Side-chain replacements in a nanobody against Pandoraea glyoxylate/hydroxypyruvate reductase B

Target, glyoxylate/hydroxypyruvate reductase B: MKLALAGLRRHRVVVTQPLDDAAIERLDRFFDVALCSHDGQMTRDALIEQLRPAAAALVGEGDIIDAQMLDGLDVLQAVCCLTPSEPHMDIEAMTRAGVRAMSSPDAGRAVENLVAAFGFGRLGGHPPDLLNPELLCDCCSF

Starting nanobody: QVQLQESGGGLVQPGGSLRLSCAASGTVSGLEVAGWYRQAPGKERELVASIFSSGSTNYAESVEGRFTISRDNVKNTLYLQMNSLKPEDTAMYYCRDFYSESWGQGTQVTVSS

Numbering runs sequentially along each chain and follows no antibody scheme. Residues belong to the nanobody unless marked as the target's. None of these nanobodies was made or assayed; all structures and outcomes were computed.

The site combined target loops, notably I64–D66 and E86–D90, with neighboring helices. In the starting model, F52 of CDR2 lay against target D66, H88, M89 and D90, while S56 and N58 hydrogen-bonded to target E92 and the target M89 backbone, respectively. In CDR3, F98 rested on target I64, and Y99 met target R44, D66 and Q68. Framework L47 touched target H88. Each mutant was built on, and compared with, the best design so far, called the template.

1. S54T was flagged as probably tighter than the template. The CDR2 serine had only brushed target D90 and R96, whereas threonine hydrogen-bonded to target D90. Its branching methyl group may have held the hydroxyl toward the carboxylate. The E61 backbone also gained a hydrogen bond to target S85. T54 was carried forward.

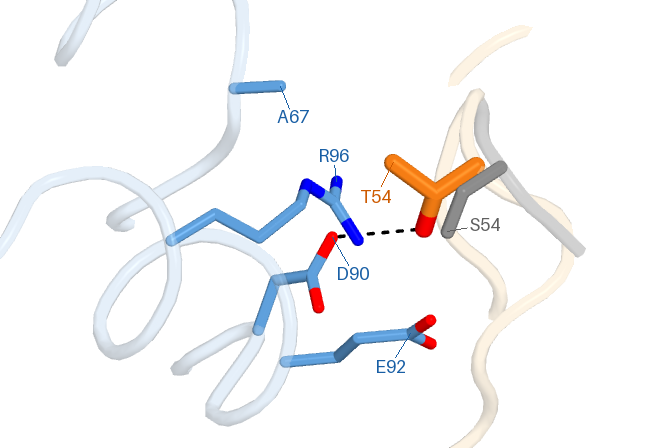
S54T near target A67, D90, E92 and R96, with the old side chain gray, the new one orange and target residues blue. In every panel, a dashed line is a polar contact in that particular model; the discussion ignores those that don't recur across predictions.

2. One would have expected V33A+Y59H to bind more tightly than the template. In CDR1, alanine largely withdrew from target D66, against which valine had packed. In CDR2, Y59 had grazed target S85 and P87, and histidine grazed only the latter. Less nonpolar bulk beside a carboxylate may have helped, but neither replacement was tried alone. Both were kept.

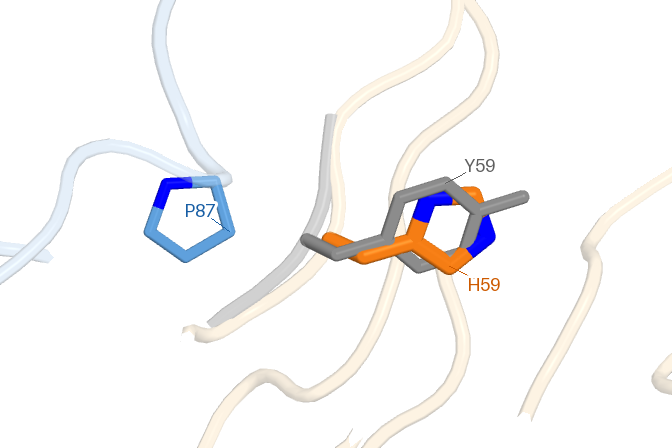
Y59H beside target P87.

3. Once V28I+A33V was made, the predicted grip became far looser. Position 28 in CDR1 made no lasting target contact with either side chain. Valine at 33 again pressed on target D66, and the L47 backbone lost a hydrogen bond to target E61. Together with mutant 2, this suggested that position 33 preferred the smaller residue, although V28I could have contributed. The template was unchanged.

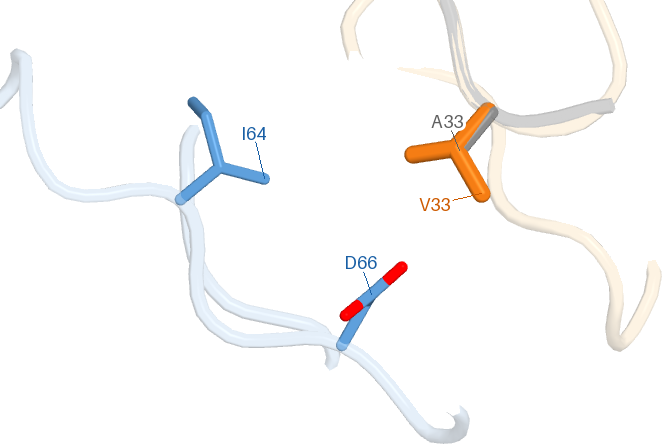
A33V with target I64 and D66.

4. Y99W was flagged as probably much looser than the template. Like tyrosine, tryptophan lay against target R44 and Q68 and hydrogen-bonded to target D66, so the local contacts offered no explanation. Farther away, L47 lost its hold on target E61 and P87, perhaps because the larger ring shifted the nanobody. The mutant was set aside.

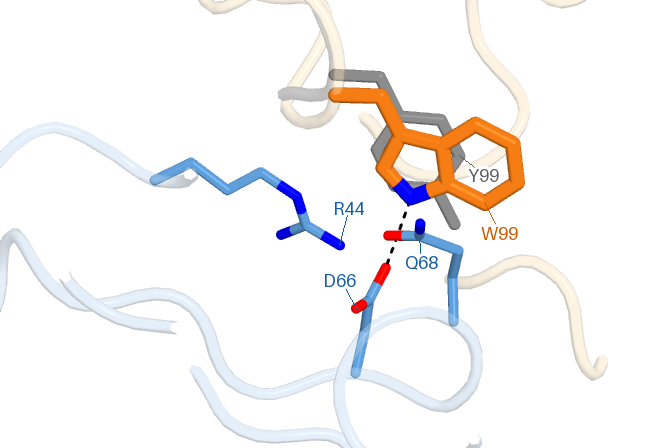
Y99W with target R44, D66 and Q68.

5. One would have expected S53D+N58I+Y99W to bind more tightly than the template. In CDR2, S53 had only skimmed target A67; aspartate hydrogen-bonded to the target Q68 backbone, despite the nearby negative charges of target D66 and D90. Position 58 exchanged hydrogen bonds to the backbone of target E86 and M89, and contact with target P87, for packing against target E86 and H88. W99 kept tyrosine's contacts, and L47 suffered the same losses as in mutant 4, but S50 and F98 now engaged target H88. Since Y99W alone had been unfavorable, its partners presumably offset or altered its effect. All three entered the template.

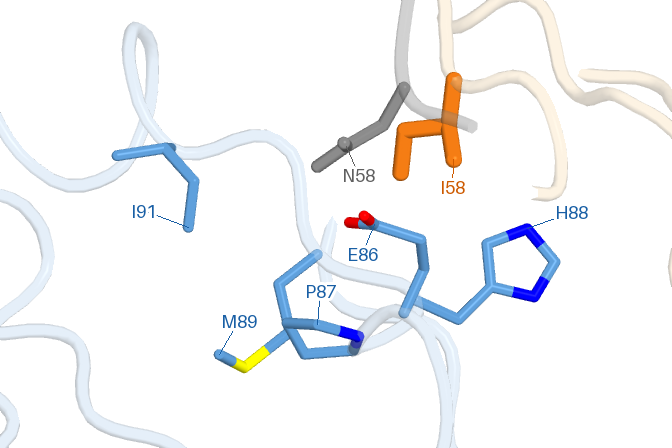
N58I among target E86, P87, H88 and M89.

6. Once F52K+W99E was made, the modelled grip was far looser. The mutant could not be placed reliably on the target, so its contacts were unknown. Flexible, charged chains plausibly could not reproduce the aromatic packing around target D66, H88 and R44. Neither replacement was kept.

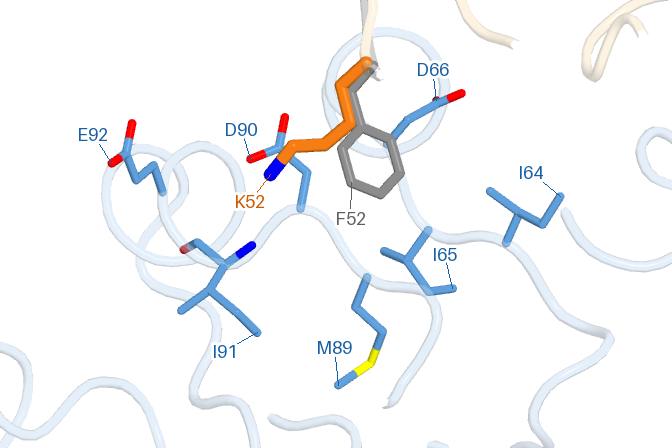
F52K laid onto the template's pose, near target I64, D66, M89 and D90.

7. D53Y+S56D+I58L was flagged as probably far looser, and no dependable binding arrangement emerged. In the template, S56 now hydrogen-bonded to target D90, which an aspartate would be likely to repel. Disturbing the bond from D53 to target Q68, or the fit of I58 against target E86 and H88, could also have mattered. The template stood.

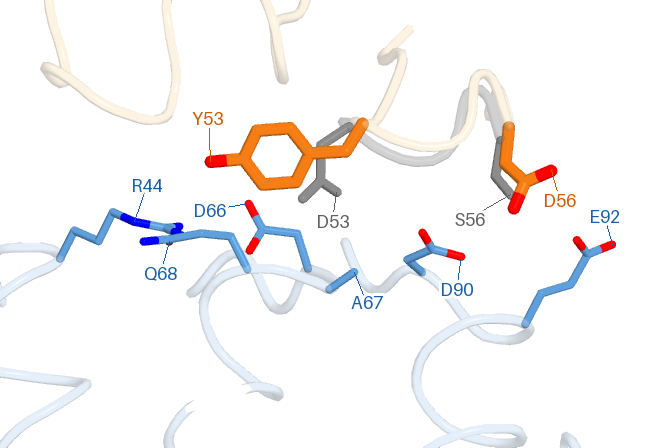
D53Y and S56D overlaid on the template's pose, with target D66, Q68, D90 and E92.

8. One would have expected D53K to bind much more weakly than the template. Lysine might seem a natural partner for target D66 and D90, yet the mutant found no convincing position. The aspartate's hydrogen bond to the target Q68 backbone apparently mattered more than charge pairing, and a charged lysine cannot accept such a bond. D53 stayed.

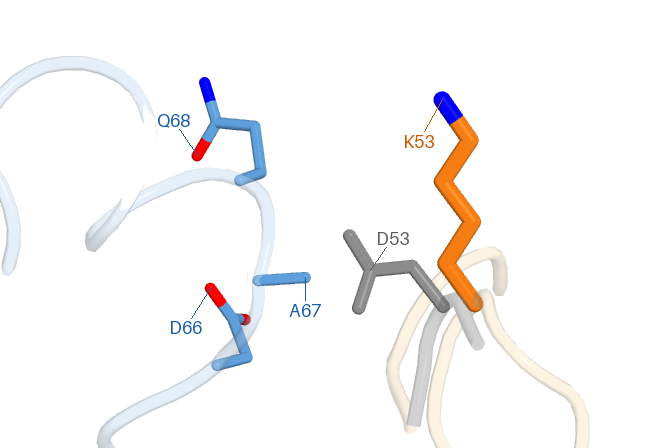
D53K laid onto the template's pose, beside target D66, A67 and Q68.

9. Once S56K was made, the predicted grip loosened greatly, and the nanobody's placement became uncertain. Lysine could in principle have paired with target D90, but it was probably too long for a space where serine's hydroxyl already reached that carboxylate. Serine was retained.

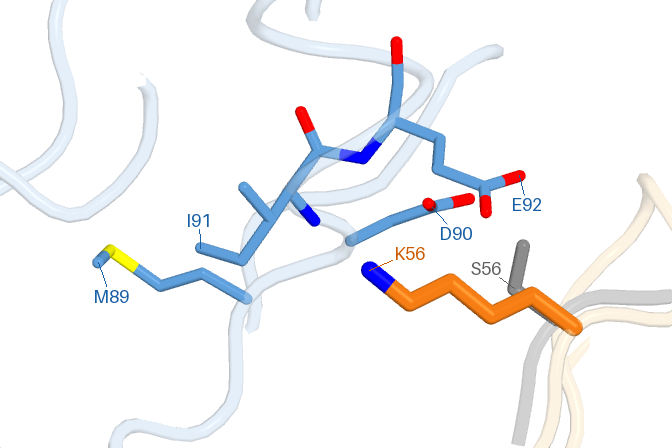
S56K superposed on the template's pose, near target M89, D90 and E92.

10. F52Y+D53S was flagged as probably much looser, with no trustworthy model of its contacts. Tyrosine added a hydroxyl to a ring already surrounded by target D66, H88, M89 and D90, while serine had earlier made no bond to target Q68. Either replacement could have been responsible, and both were discarded.

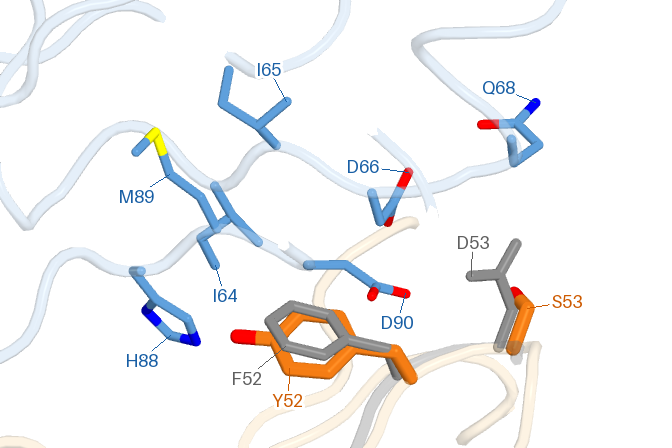
F52Y and D53S laid onto the template's pose, with target D66, Q68, H88 and D90.

11. One would have expected F98A to bind far more weakly than the template. The ring had rested on target I64 and H88, whereas alanine touched target R44. Elsewhere, F52 parted from target D66, S56 from target D90 and I58 from target H88. Y37 gained a hydrogen bond to the target E61 backbone, while A33 and the negatively charged E32 approached target D66. The ring therefore seemed to seat the whole interface, and it was kept.

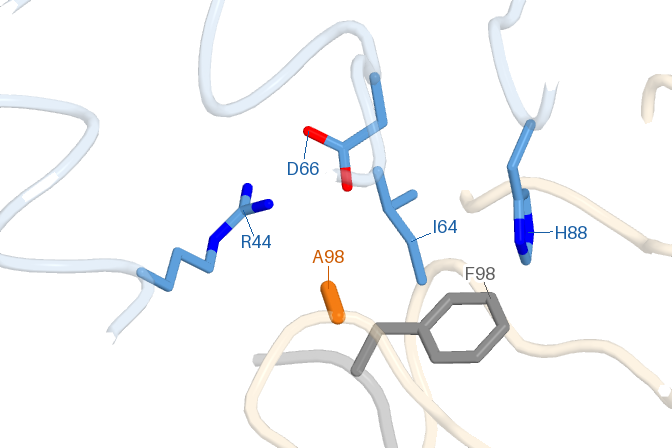
F98A with target R44, I64, D66 and H88.

12. Once D53I was made, the computed grip was far looser, and the binding geometry was unresolved. Isoleucine removed the charge near target D66 and D90, but its side chain could not hydrogen-bond to the target Q68 backbone. As with lysine, that loss was the likely cost. The template was unchanged.

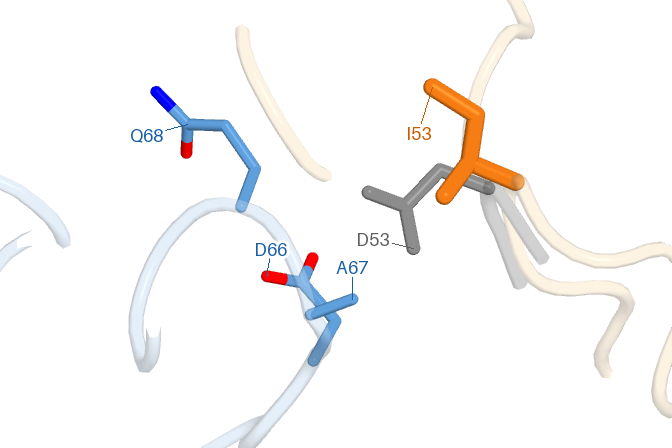
D53I overlaid on the template's pose, beside target D66, A67 and Q68.

13. F52W+D53H was flagged as probably far looser, and its orientation on the target was in doubt. Enlarging adjacent side chains may have crowded CDR2 against target D66 and D90 or broken the bond to target Q68. The effects could not be separated, and neither replacement was adopted.

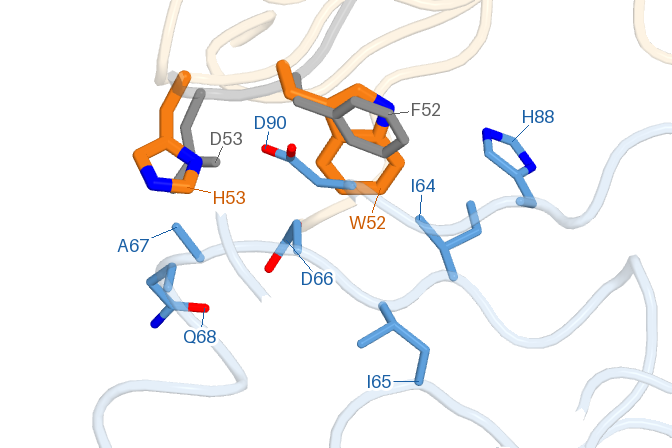
F52W and D53H laid onto the template's pose, near target D66, Q68, H88 and D90.

14. One would have expected D53Q+I58V to bind much more weakly than the template. Glutamine lost the bond to target Q68 and merely grazed target A67, while valine kept target H88 but no longer reached target E86. F98 also left target H88. New packing of A33, F52 and T54 on target D66, I64 and D90, respectively, apparently did not compensate. The mutant was dropped.

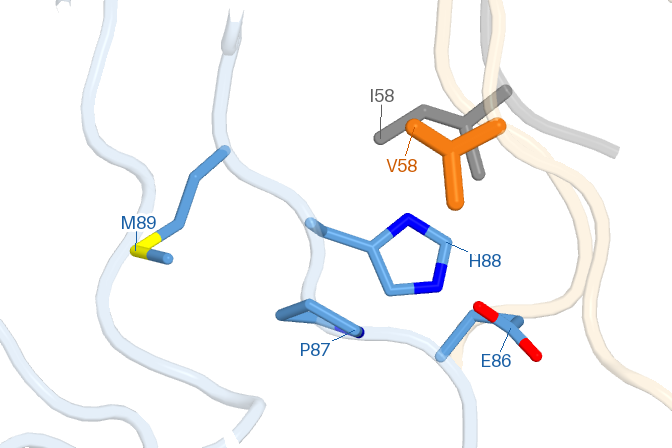
I58V with target E86, P87, H88 and M89.

15. Once F98K was made, the predicted grip was much looser, with no reliable placement. Lysine presumably lacked the broad nonpolar face that phenylalanine presented to target I64 and H88, an explanation that also fitted alanine. F98 remained.

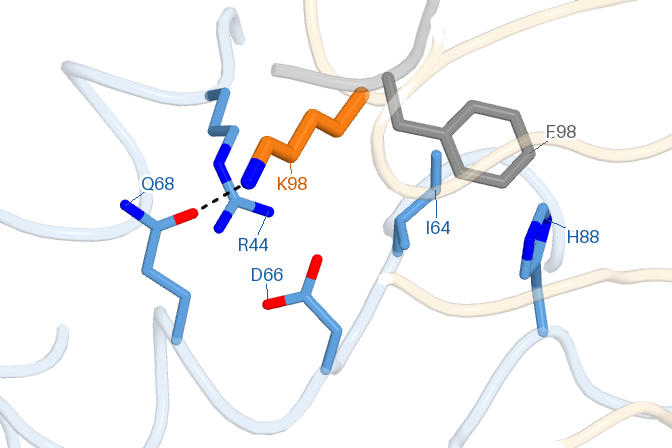
F98K with target R44, I64, D66 and H88.

16. S50H was flagged as probably far looser than the template, and its contacts could not be assigned. This CDR2 serine had both touched and hydrogen-bonded to target H88, so an imidazole ring was probably too bulky for the gap. Serine was kept.

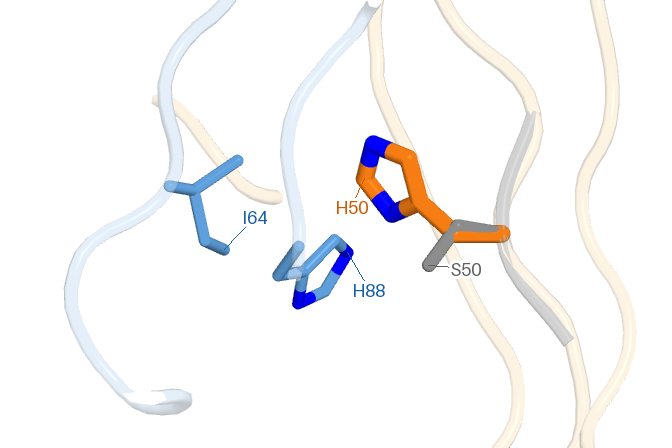
S50H laid onto the template's pose, beside target I64 and H88.

The best design was mutant 5, which carried V33A+S53D+S54T+N58I+Y59H+Y99W. Its interface was modelled with confidence, and it was predicted to bind far more tightly than the starting nanobody.

Final nanobody: QVQLQESGGGLVQPGGSLRLSCAASGTVSGLEAAGWYRQAPGKERELVASIFDTGSTIHAESVEGRFTISRDNVKNTLYLQMNSLKPEDTAMYYCRDFWSESWGQGTQVTVSS

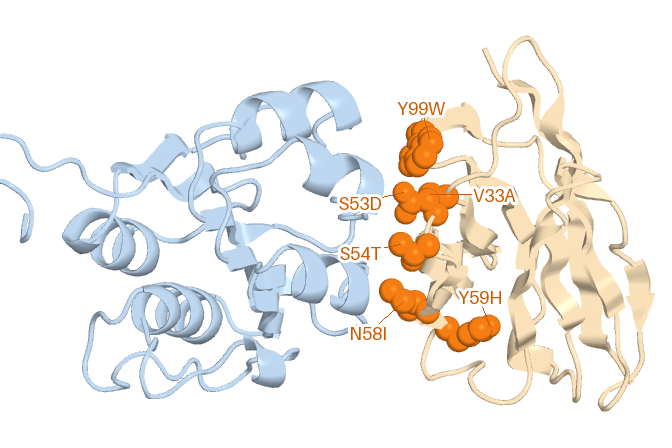
The final complex, with the target pale blue, the nanobody pale orange and side chains that differ from the start as orange spheres.

Overall, the predictions favored aromatic packing flanked by short polar side chains. F52 lay across target D66 and H88–D90, and F98 spanned target I64 and H88, with L47 and I58 adding nonpolar contact around target H88. W99 and E101 met the region around target R44, although tryptophan was favored only alongside D53 and I58. The preferred hydrogen bonds ran from S50 to target H88, from D53 to the target Q68 backbone, and from T54 and S56 to target D90. Alanine appeared to suit position 33.

The predictions disfavored removing the F98 ring, enlarging S50 or S56, and every mutant that replaced D53 or F52, though F52 was never changed alone. Although the site was acidic, no mutant that introduced lysine helped, which suggested that this target rewarded fit and hydrogen-bond geometry more than opposite charge.